Lab notes on an antibody Fv against phage protein GP46

The target is phage protein GP46 from Gammaproteobacteria, and the site joins two unlike surfaces. One is helical, with F62 and I69 exposed among the polar residues Q59, Q63, S66 and T70. The other is a strand edge, T75 to S78, whose backbone can hydrogen-bond, with R94 nearby and a small-residue patch at A98, T99 and G100. A binder has to cover the greasy spots without stranding polar groups.

Target sequence: MIDPATGDYNGERTTGLENAAQMRLRTPQGSYLFNTELGSKLHLLPRKDTEQTRALAEQYAFQALSPLITDGRATAISVTASRKLPGWLSLSARITQATGEVATFEHPVKVS

Starting Fv, heavy and light chains: VH: QVQLVQSGAEVKKPGASVKVSCKVSGYNLFYLLTHWVRQAPGKGLEWMGGFIQAADKAIYAQKFQGRVTMTEDTSTDTAYMELSSLRSEDTAVYYCATTDLRKERASGFDPWGQGTLVTVSS VL: QSVVTQPPSVSAAPGQKVTISCSGSSSDFEKSFFSWYQQLPGTAPKLLIYDNNKRPSGIPDRFSGSKSGTSATLGITGLQTGDEADYYCGTYDISLKIDVFGGGTKLTVL

A model of the two together, with the target as the first chain:
Amino acid sequence: MIDPATGDYNGERTTGLENAAQMRLRTPQGSYLFNTELGSKLHLLPRKDTEQTRALAEQYAFQALSPLITDGRATAISVTASRKLPGWLSLSARITQATGEVATFEHPVKVS
Amino acid sequence: QVQLVQSGAEVKKPGASVKVSCKVSGYNLFYLLTHWVRQAPGKGLEWMGGFIQAADKAIYAQKFQGRVTMTEDTSTDTAYMELSSLRSEDTAVYYCATTDLRKERASGFDPWGQGTLVTVSS
Amino acid sequence: QSVVTQPPSVSAAPGQKVTISCSGSSSDFEKSFFSWYQQLPGTAPKLLIYDNNKRPSGIPDRFSGSKSGTSATLGITGLQTGDEADYYCGTYDISLKIDVFGGGTKLTVL
Repeated sequence: MIDPATGDYNGERTTGLENAAQMRLRTPQGSYLFNTELGSKLHLLPRKDTEQTRALAEQYAFQALSPLITDGRATAISVTASRKLPGWLSLSARITQATGEVATFEHPVKVS
Repeated sequence: QVQLVQSGAEVKKPGASVKVSCKVSGYNLFYLLTHWVRQAPGKGLEWMGGFIQAADKAIYAQKFQGRVTMTEDTSTDTAYMELSSLRSEDTAVYYCATTDLRKERASGFDPWGQGTLVTVSS
Repeated sequence: QSVVTQPPSVSAAPGQKVTISCSGSSSDFEKSFFSWYQQLPGTAPKLLIYDNNKRPSGIPDRFSGSKSGTSATLGITGLQTGDEADYYCGTYDISLKIDVFGGGTKLTVL
């Protein structure tokens, strides 16, 4: 997509899909009164920096992004959680569209 | 390796319902889109719909809206397709097939179940 | 709405090459990705090609795929009698948000 309001060439533009995906990860599920299904359960992660927490973060992120598949904006979603800093996970997301285009972004999550 | 094993053949009368099962093994059903595709005798493949476990949502082809229900049971890793108000035209082999939603692909159903013959006759 | 069409049949002798076309009816298919399936008699379909031109593991390279505009093509070289089957294309209809299949092509090897 080219969004005239965002102006994207040479690294400054974002797609509407990337913006929608980041909002879904950022919004605690249940906190938006007009759509309580919107958002993620990332705020419910255990406060322990374990492999189980890392795997659950991937699952919660995938779940939060999965409505993009049901509404036809994505055909595949890959989320990888990695430990970059103590007490923090970095979620790397790749979202494939039916056109073959891939939107990518990272999302930090605090786990301690 | 993902495997899909479907329930056995069924014979039904017009007006009845049928519920076909598809047991998934070797992969976490949470990350799958499970499709249902039917094939009438001597005819081509017809997509009926699919279920995305992570979203807890089905998407139905318009032709089957109101007659089909697709569900999944994560405790048994089993997908279900129920078709109601059966007619003779619903006689077909019914397949489940999957798309791994974590693979960076824009197309392709793999693997497929072995198929379930449903015969609707009076 | 969107329709994809295939020829109902094609034939060729063993060792020859054949192509099977799959034509999308609307401009929405310009950017769509196509898959191809082989269905041997009495069996479930098997994925041959995904994302226009990619083969899953275990599919020999004599099967190939390509796309031009809204049309996709399956190519089979070095035809064998075991290739006698029905072949289907599949794609996602972006406007309807559903998957669709072509009507199928019966390949006869004579």

Numbering is sequential along each chain. The structures here are models, and every change in binding is a computed prediction, not a measurement. In the starting model the heavy chain covers the helix and strand, while the light chain sits over A98 to G100 and reaches D71. Each variant carries one edit on the current lead, and an edit is kept only if predicted binding improves.

The first edit is E to P at position 104 of the heavy chain, in CDR-H3. The old glutamate packs on target R94 and forms a salt bridge with it. Entry for this edit: relative to the current lead, here the starting Fv, binding is predicted to improve. P104 loses the salt bridge and only grazes target A76, and the backbone hydrogen bond from heavy R105 to T75 goes too. Light Y92 now packs on T75 and light K97 on G72. These contacts don't clearly explain the gain; proline's stiffness may help hold the loop in shape. P104 is carried forward.

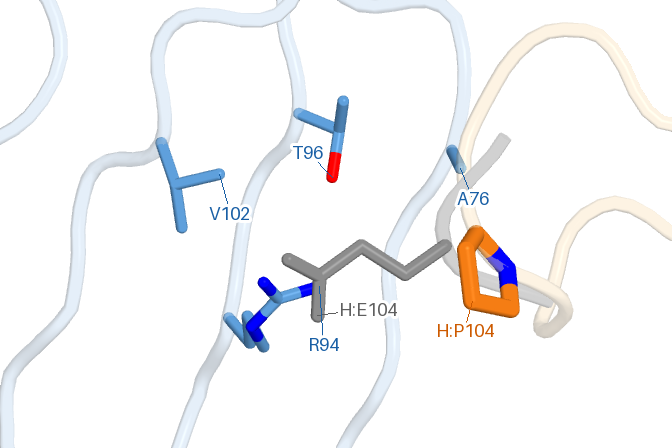
E to P at heavy position 104, with the old side chain gray, the new one orange, and target residues A76, R94, T96 and V102 blue. These views use one predicted model apiece and draw its polar contacts as dashes; the text goes by what most predictions agree on, which may be fewer bonds.

Next comes I to V at position 52 of the heavy chain, in CDR-H2. The isoleucine packs on I69 and T70 of the target helix. Probably, this edit leaves the binder holding the target more tightly, by the model's estimate. V52 keeps T70 but no longer makes steady contact with I69, so the contact list doesn't account for the gain. Perhaps the smaller side chain, still apolar, is less crowded here. V52 joins P104 in the current lead.

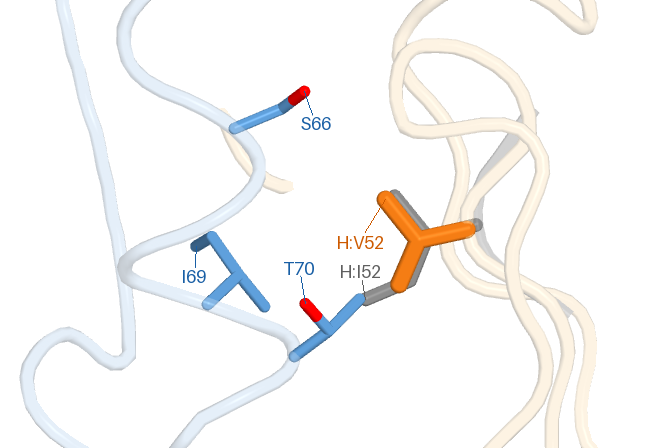
I to V at heavy position 52, shown with target residues S66, I69 and T70.

The edit now is G to Y at position 108 of the heavy chain, late in CDR-H3. The glycine has no steady contact with the target. Variant G to Y at 108: predicted affinity versus the current lead, similar. The tyrosine finds no steady contact either, so even a large aromatic side chain seems to add nothing from this position. The lead keeps G108.

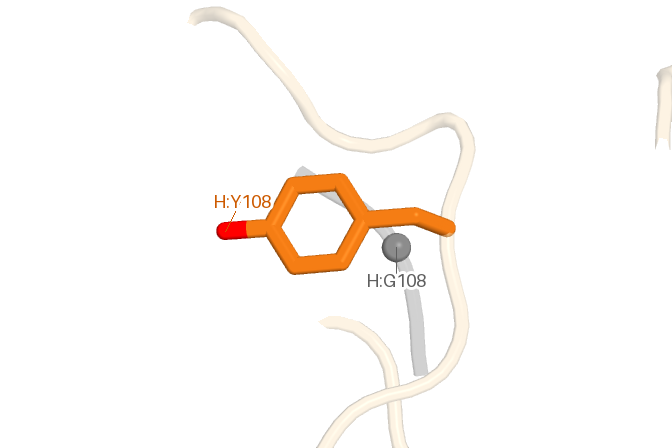
G to Y at heavy position 108, where no target residue is close enough to be drawn.

Back in CDR-H2, the edit is I to F at position 59 of the heavy chain. The isoleucine packs on target T70. Applied to this binder, the edit is predicted to be detrimental to binding. F59 has no steady target contact, so the touch on T70 is gone. The likely reason is shape: both side chains are apolar, but the bulky flat ring seems not to fit where the branched one did. I59 stays.

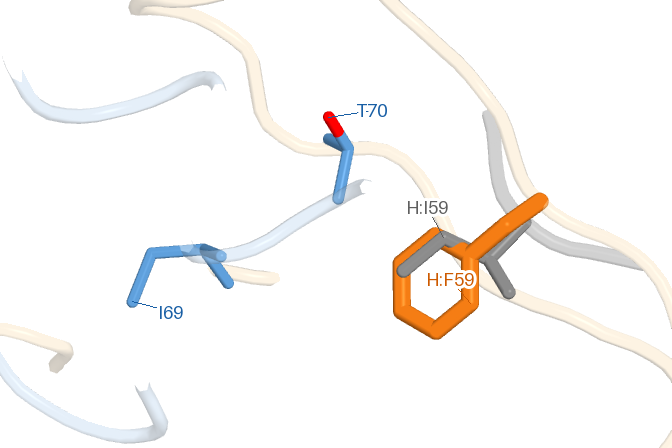
I to F at heavy position 59, shown with target residues I69 and T70.

On the light chain, the edit is I to V at position 98, in CDR-L3. The isoleucine makes no steady contact with the target. Effect of the edit on target engagement: predicted to be comparable to the current lead. V98 makes no steady contact either, and trimming an apolar side chain this slightly, away from the target, would be expected to matter little. I98 stays.

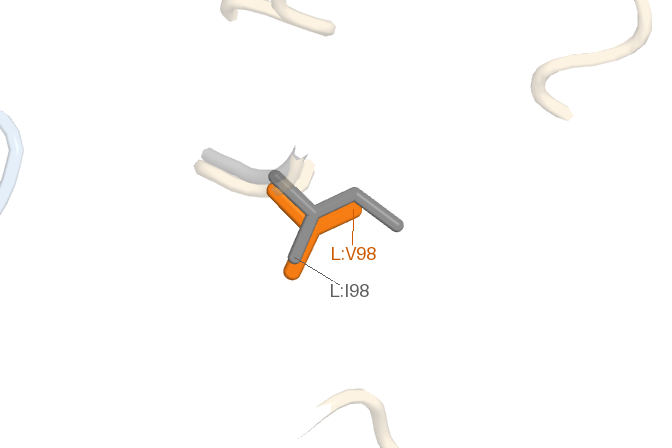
I to V at light position 98, where no target residue is close enough to be drawn.

Heavy position 52 comes up again, this time V to T. The valine packs on T70. What is modeled in this case appears to impair binding to the target, and by a large margin. T52 still packs on T70, and light K97 even gains a contact with D71, so lost contacts can't be the cause. Valine and threonine are close in size, which points to polarity: a hydroxyl probably sits poorly in this apolar spot. V52 stays.

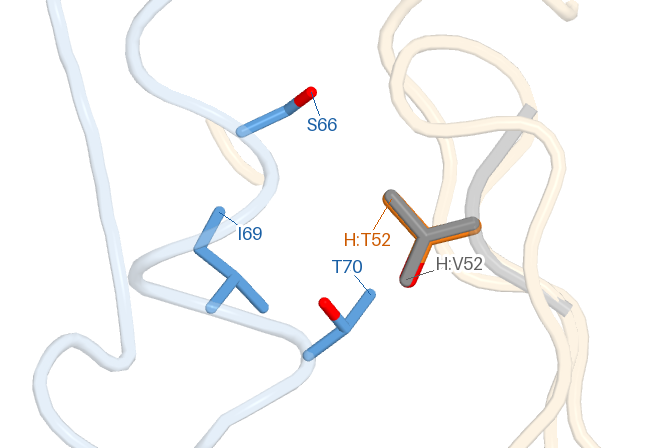
V to T at heavy position 52, shown with target residues S66, I69 and T70.

The next edit is D to N at position 99 of the light chain, in CDR-L3. The aspartate has no steady target contact. Entry for this edit: relative to the current lead, binding is predicted to persist unchanged. N99 also stays clear of the target. Elsewhere, heavy V52 picks up I69, the heavy R105 backbone hydrogen-bonds to T75 and light K97 reaches D71, while light K31 loses T99. These shifts bring no predicted benefit, and the negative charge at 99 seems dispensable. D99 stays.

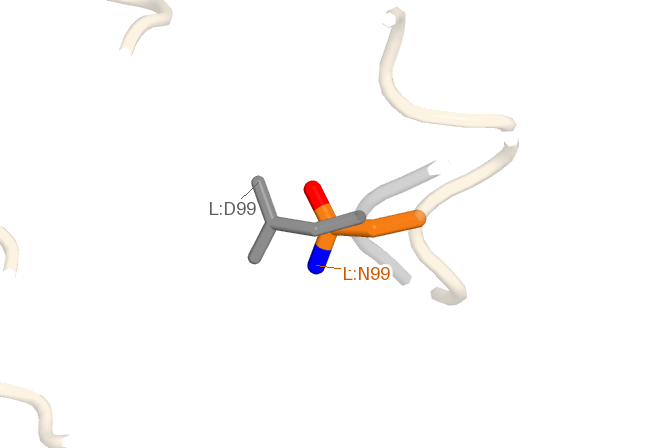
D to N at light position 99, where no target residue is close enough to be drawn.

Still in CDR-L3, the edit is S to A at position 95 of the light chain. The serine makes no steady contact with the target. Probably, the edit leaves the binder holding the target just as tightly, as far as the model can tell. A95 is equally out of contact, so the lost hydroxyl was likely doing no work at the interface. S95 stays.

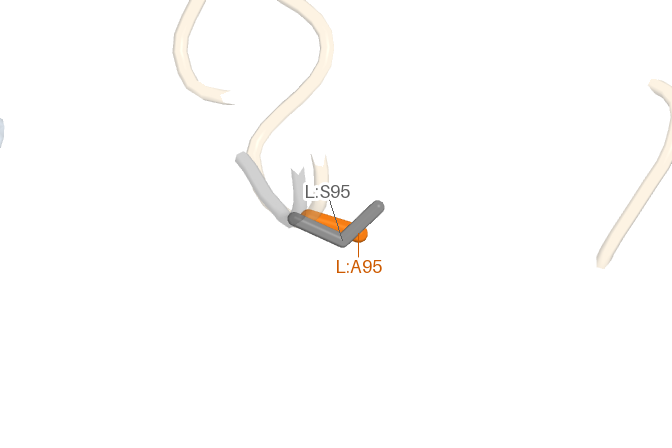
S to A at light position 95, where no target residue is close enough to be drawn.

In CDR-H3, the edit is R to E at position 105 of the heavy chain. The arginine only brushes T75 and A76 on the target strand. Variant R to E at 105: predicted affinity versus the current lead, lower. E105 has no steady contact. The edit removes that light touch and also reverses the charge; either could contribute. R105 stays.

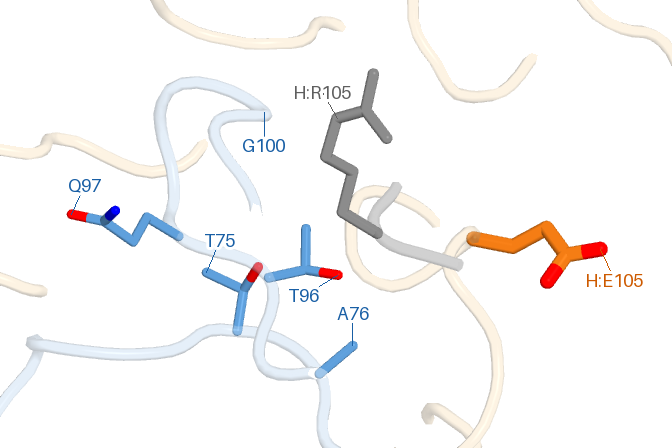
R to E at heavy position 105, shown with target residues T75, A76, T96, Q97 and G100.

Further along the same loop, the edit is F to M at position 109 of the heavy chain. The phenylalanine has no steady target contact. Applied to this binder, the edit is predicted to be neutral for binding. M109 is likewise out of contact, and exchanging one large apolar side chain for another seems to be tolerated. F109 stays.

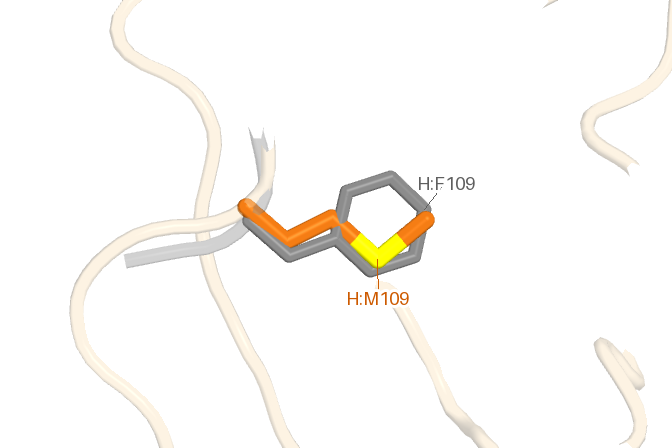
F to M at heavy position 109, where no target residue is close enough to be drawn.

The edit is now K to V at position 103 of the heavy chain. The lysine just grazes target A76. Effect of the edit on target engagement: predicted to be comparable to the current lead. V103 grazes A76 in the same way, while heavy V52 gains I69 and the R105 backbone hydrogen-bonds to T75. The lysine's charge is probably not needed here. K103 stays.

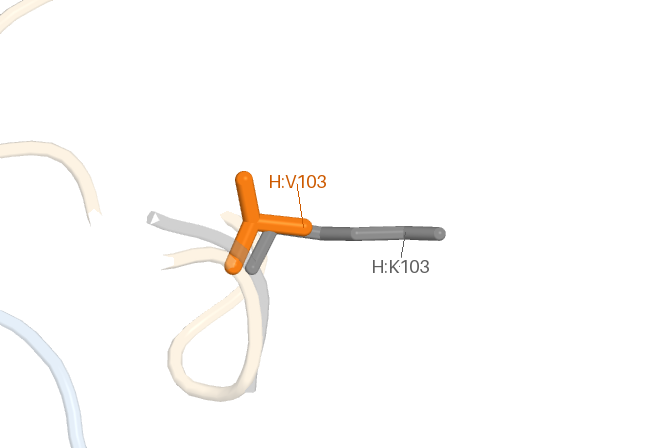
K to V at heavy position 103, where no target residue is close enough to be drawn.

Position 101 of the heavy chain, also in CDR-H3, goes from L to Y. The leucine packs on F62 and I69, and its backbone hydrogen-bonds to the backbone of I77. What is modeled here appears to impair binding severely. Y101 keeps all of those contacts, the R105 backbone gains T75 and light K97 gains D71; only heavy R102 loses its packing on F62. The likely trouble is a larger side chain with a polar hydroxyl in a greasy spot. L101 stays.

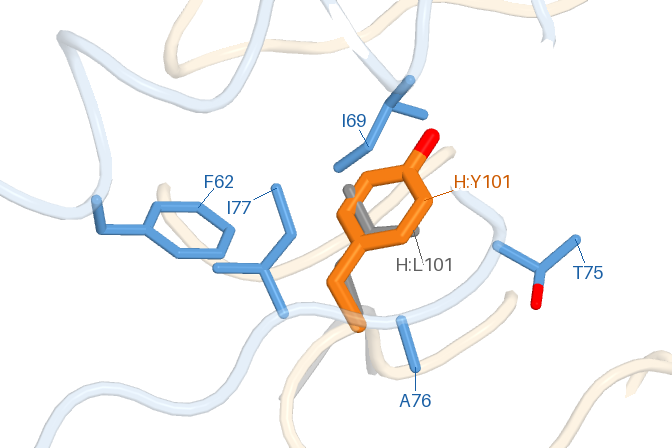
L to Y at heavy position 101, shown with target residues F62, I69, T75, A76 and I77.

In CDR-H2, the edit is A to V at position 54 of the heavy chain. The alanine packs on F62, and its backbone hydrogen-bonds to S66. Entry for this edit: relative to the current lead, binding is predicted to deteriorate sharply. V54 touches F62, Q63 and S66, yet its hydrogen bond to S66 is gone. Neighboring A55 loses both its hydrogen bond to S66 and its packing there, and heavy F30 loses Q63. The added bulk probably disturbs this close approach. A54 stays.

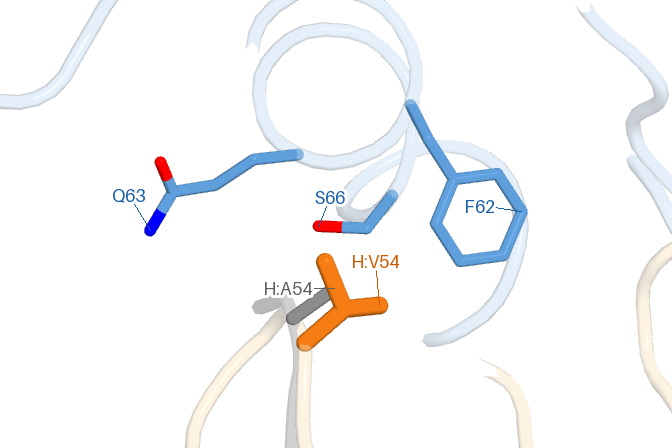
A to V at heavy position 54, shown with target residues F62, Q63 and S66.

Heavy position 105 returns with R to D. As before, the arginine only brushes T75 and A76. Probably, the edit leaves the binder holding the target much less tightly, on the model's estimate. D105 makes no steady contact. Like glutamate, aspartate swaps a positive charge for a negative one, and a charge mismatch would fit both results, though the lost reach of arginine may matter as well. R105 stays.

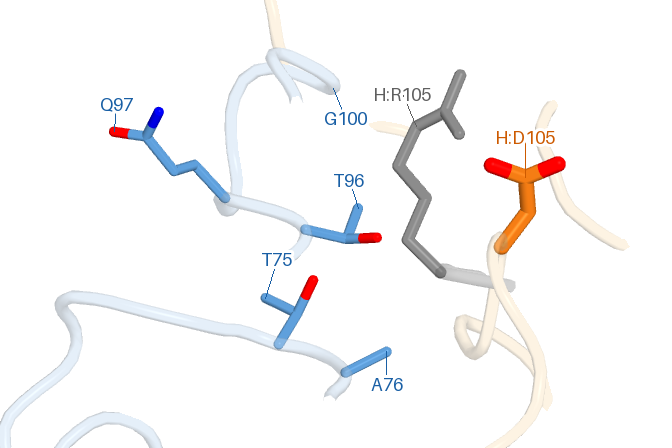
R to D at heavy position 105, shown with target residues T75, A76, T96, Q97 and G100.

The best design is therefore the starting Fv with two heavy-chain edits, E to P at 104 and I to V at 52. It is predicted to bind far better than the start, and its modeled interface is a confident one.

Final Fv, heavy and light chains: VH: QVQLVQSGAEVKKPGASVKVSCKVSGYNLFYLLTHWVRQAPGKGLEWMGGFVQAADKAIYAQKFQGRVTMTEDTSTDTAYMELSSLRSEDTAVYYCATTDLRKPRASGFDPWGQGTLVTVSS VL: QSVVTQPPSVSAAPGQKVTISCSGSSSDFEKSFFSWYQQLPGTAPKLLIYDNNKRPSGIPDRFSGSKSGTSATLGITGLQTGDEADYYCGTYDISLKIDVFGGGTKLTVL

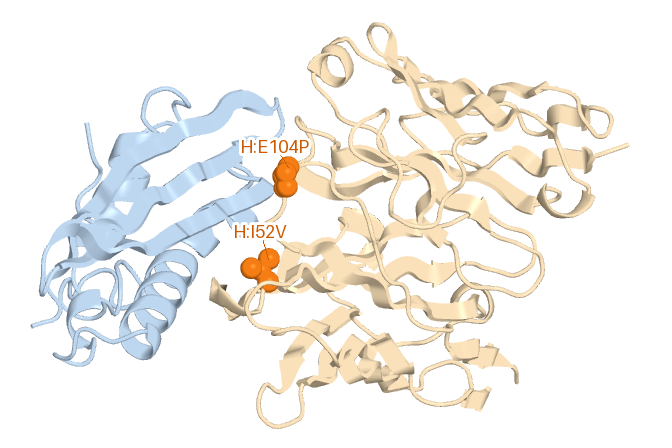
The whole final complex, with the target pale blue, the binder pale orange, and the side chains that differ from the start as orange spheres.

What does this target want from a binder? The predictions favor a heavy chain that meets the helix with small or compact apolar side chains. At 52, valine is preferred to isoleucine, and threonine is strongly disfavored, so both size and polarity seem to count. At 59, isoleucine suits T70 better than phenylalanine. At 54, alanine lets the backbone bond to S66, and valine is too much. At 101, leucine covers F62 and I69 while its backbone pairs with I77; tyrosine is best avoided, even though it keeps those contacts.

Near the strand, the predictions favor arginine at 105 over either acidic residue; neutral residues there are untested. Proline is favored over glutamate at 104 despite the lost salt bridge with R94, for reasons the contacts leave open. Heavy 103, 108 and 109 and light 95, 98 and 99 tolerate the single edits tried, so they look like poor places to seek affinity. Heavy F30, Y31, A55, K57 and R102, and light K31, F33, Y92, I94 and K97, also touch the target in the final model. None of them was varied, so their contacts are a reason for care, not proof that they matter.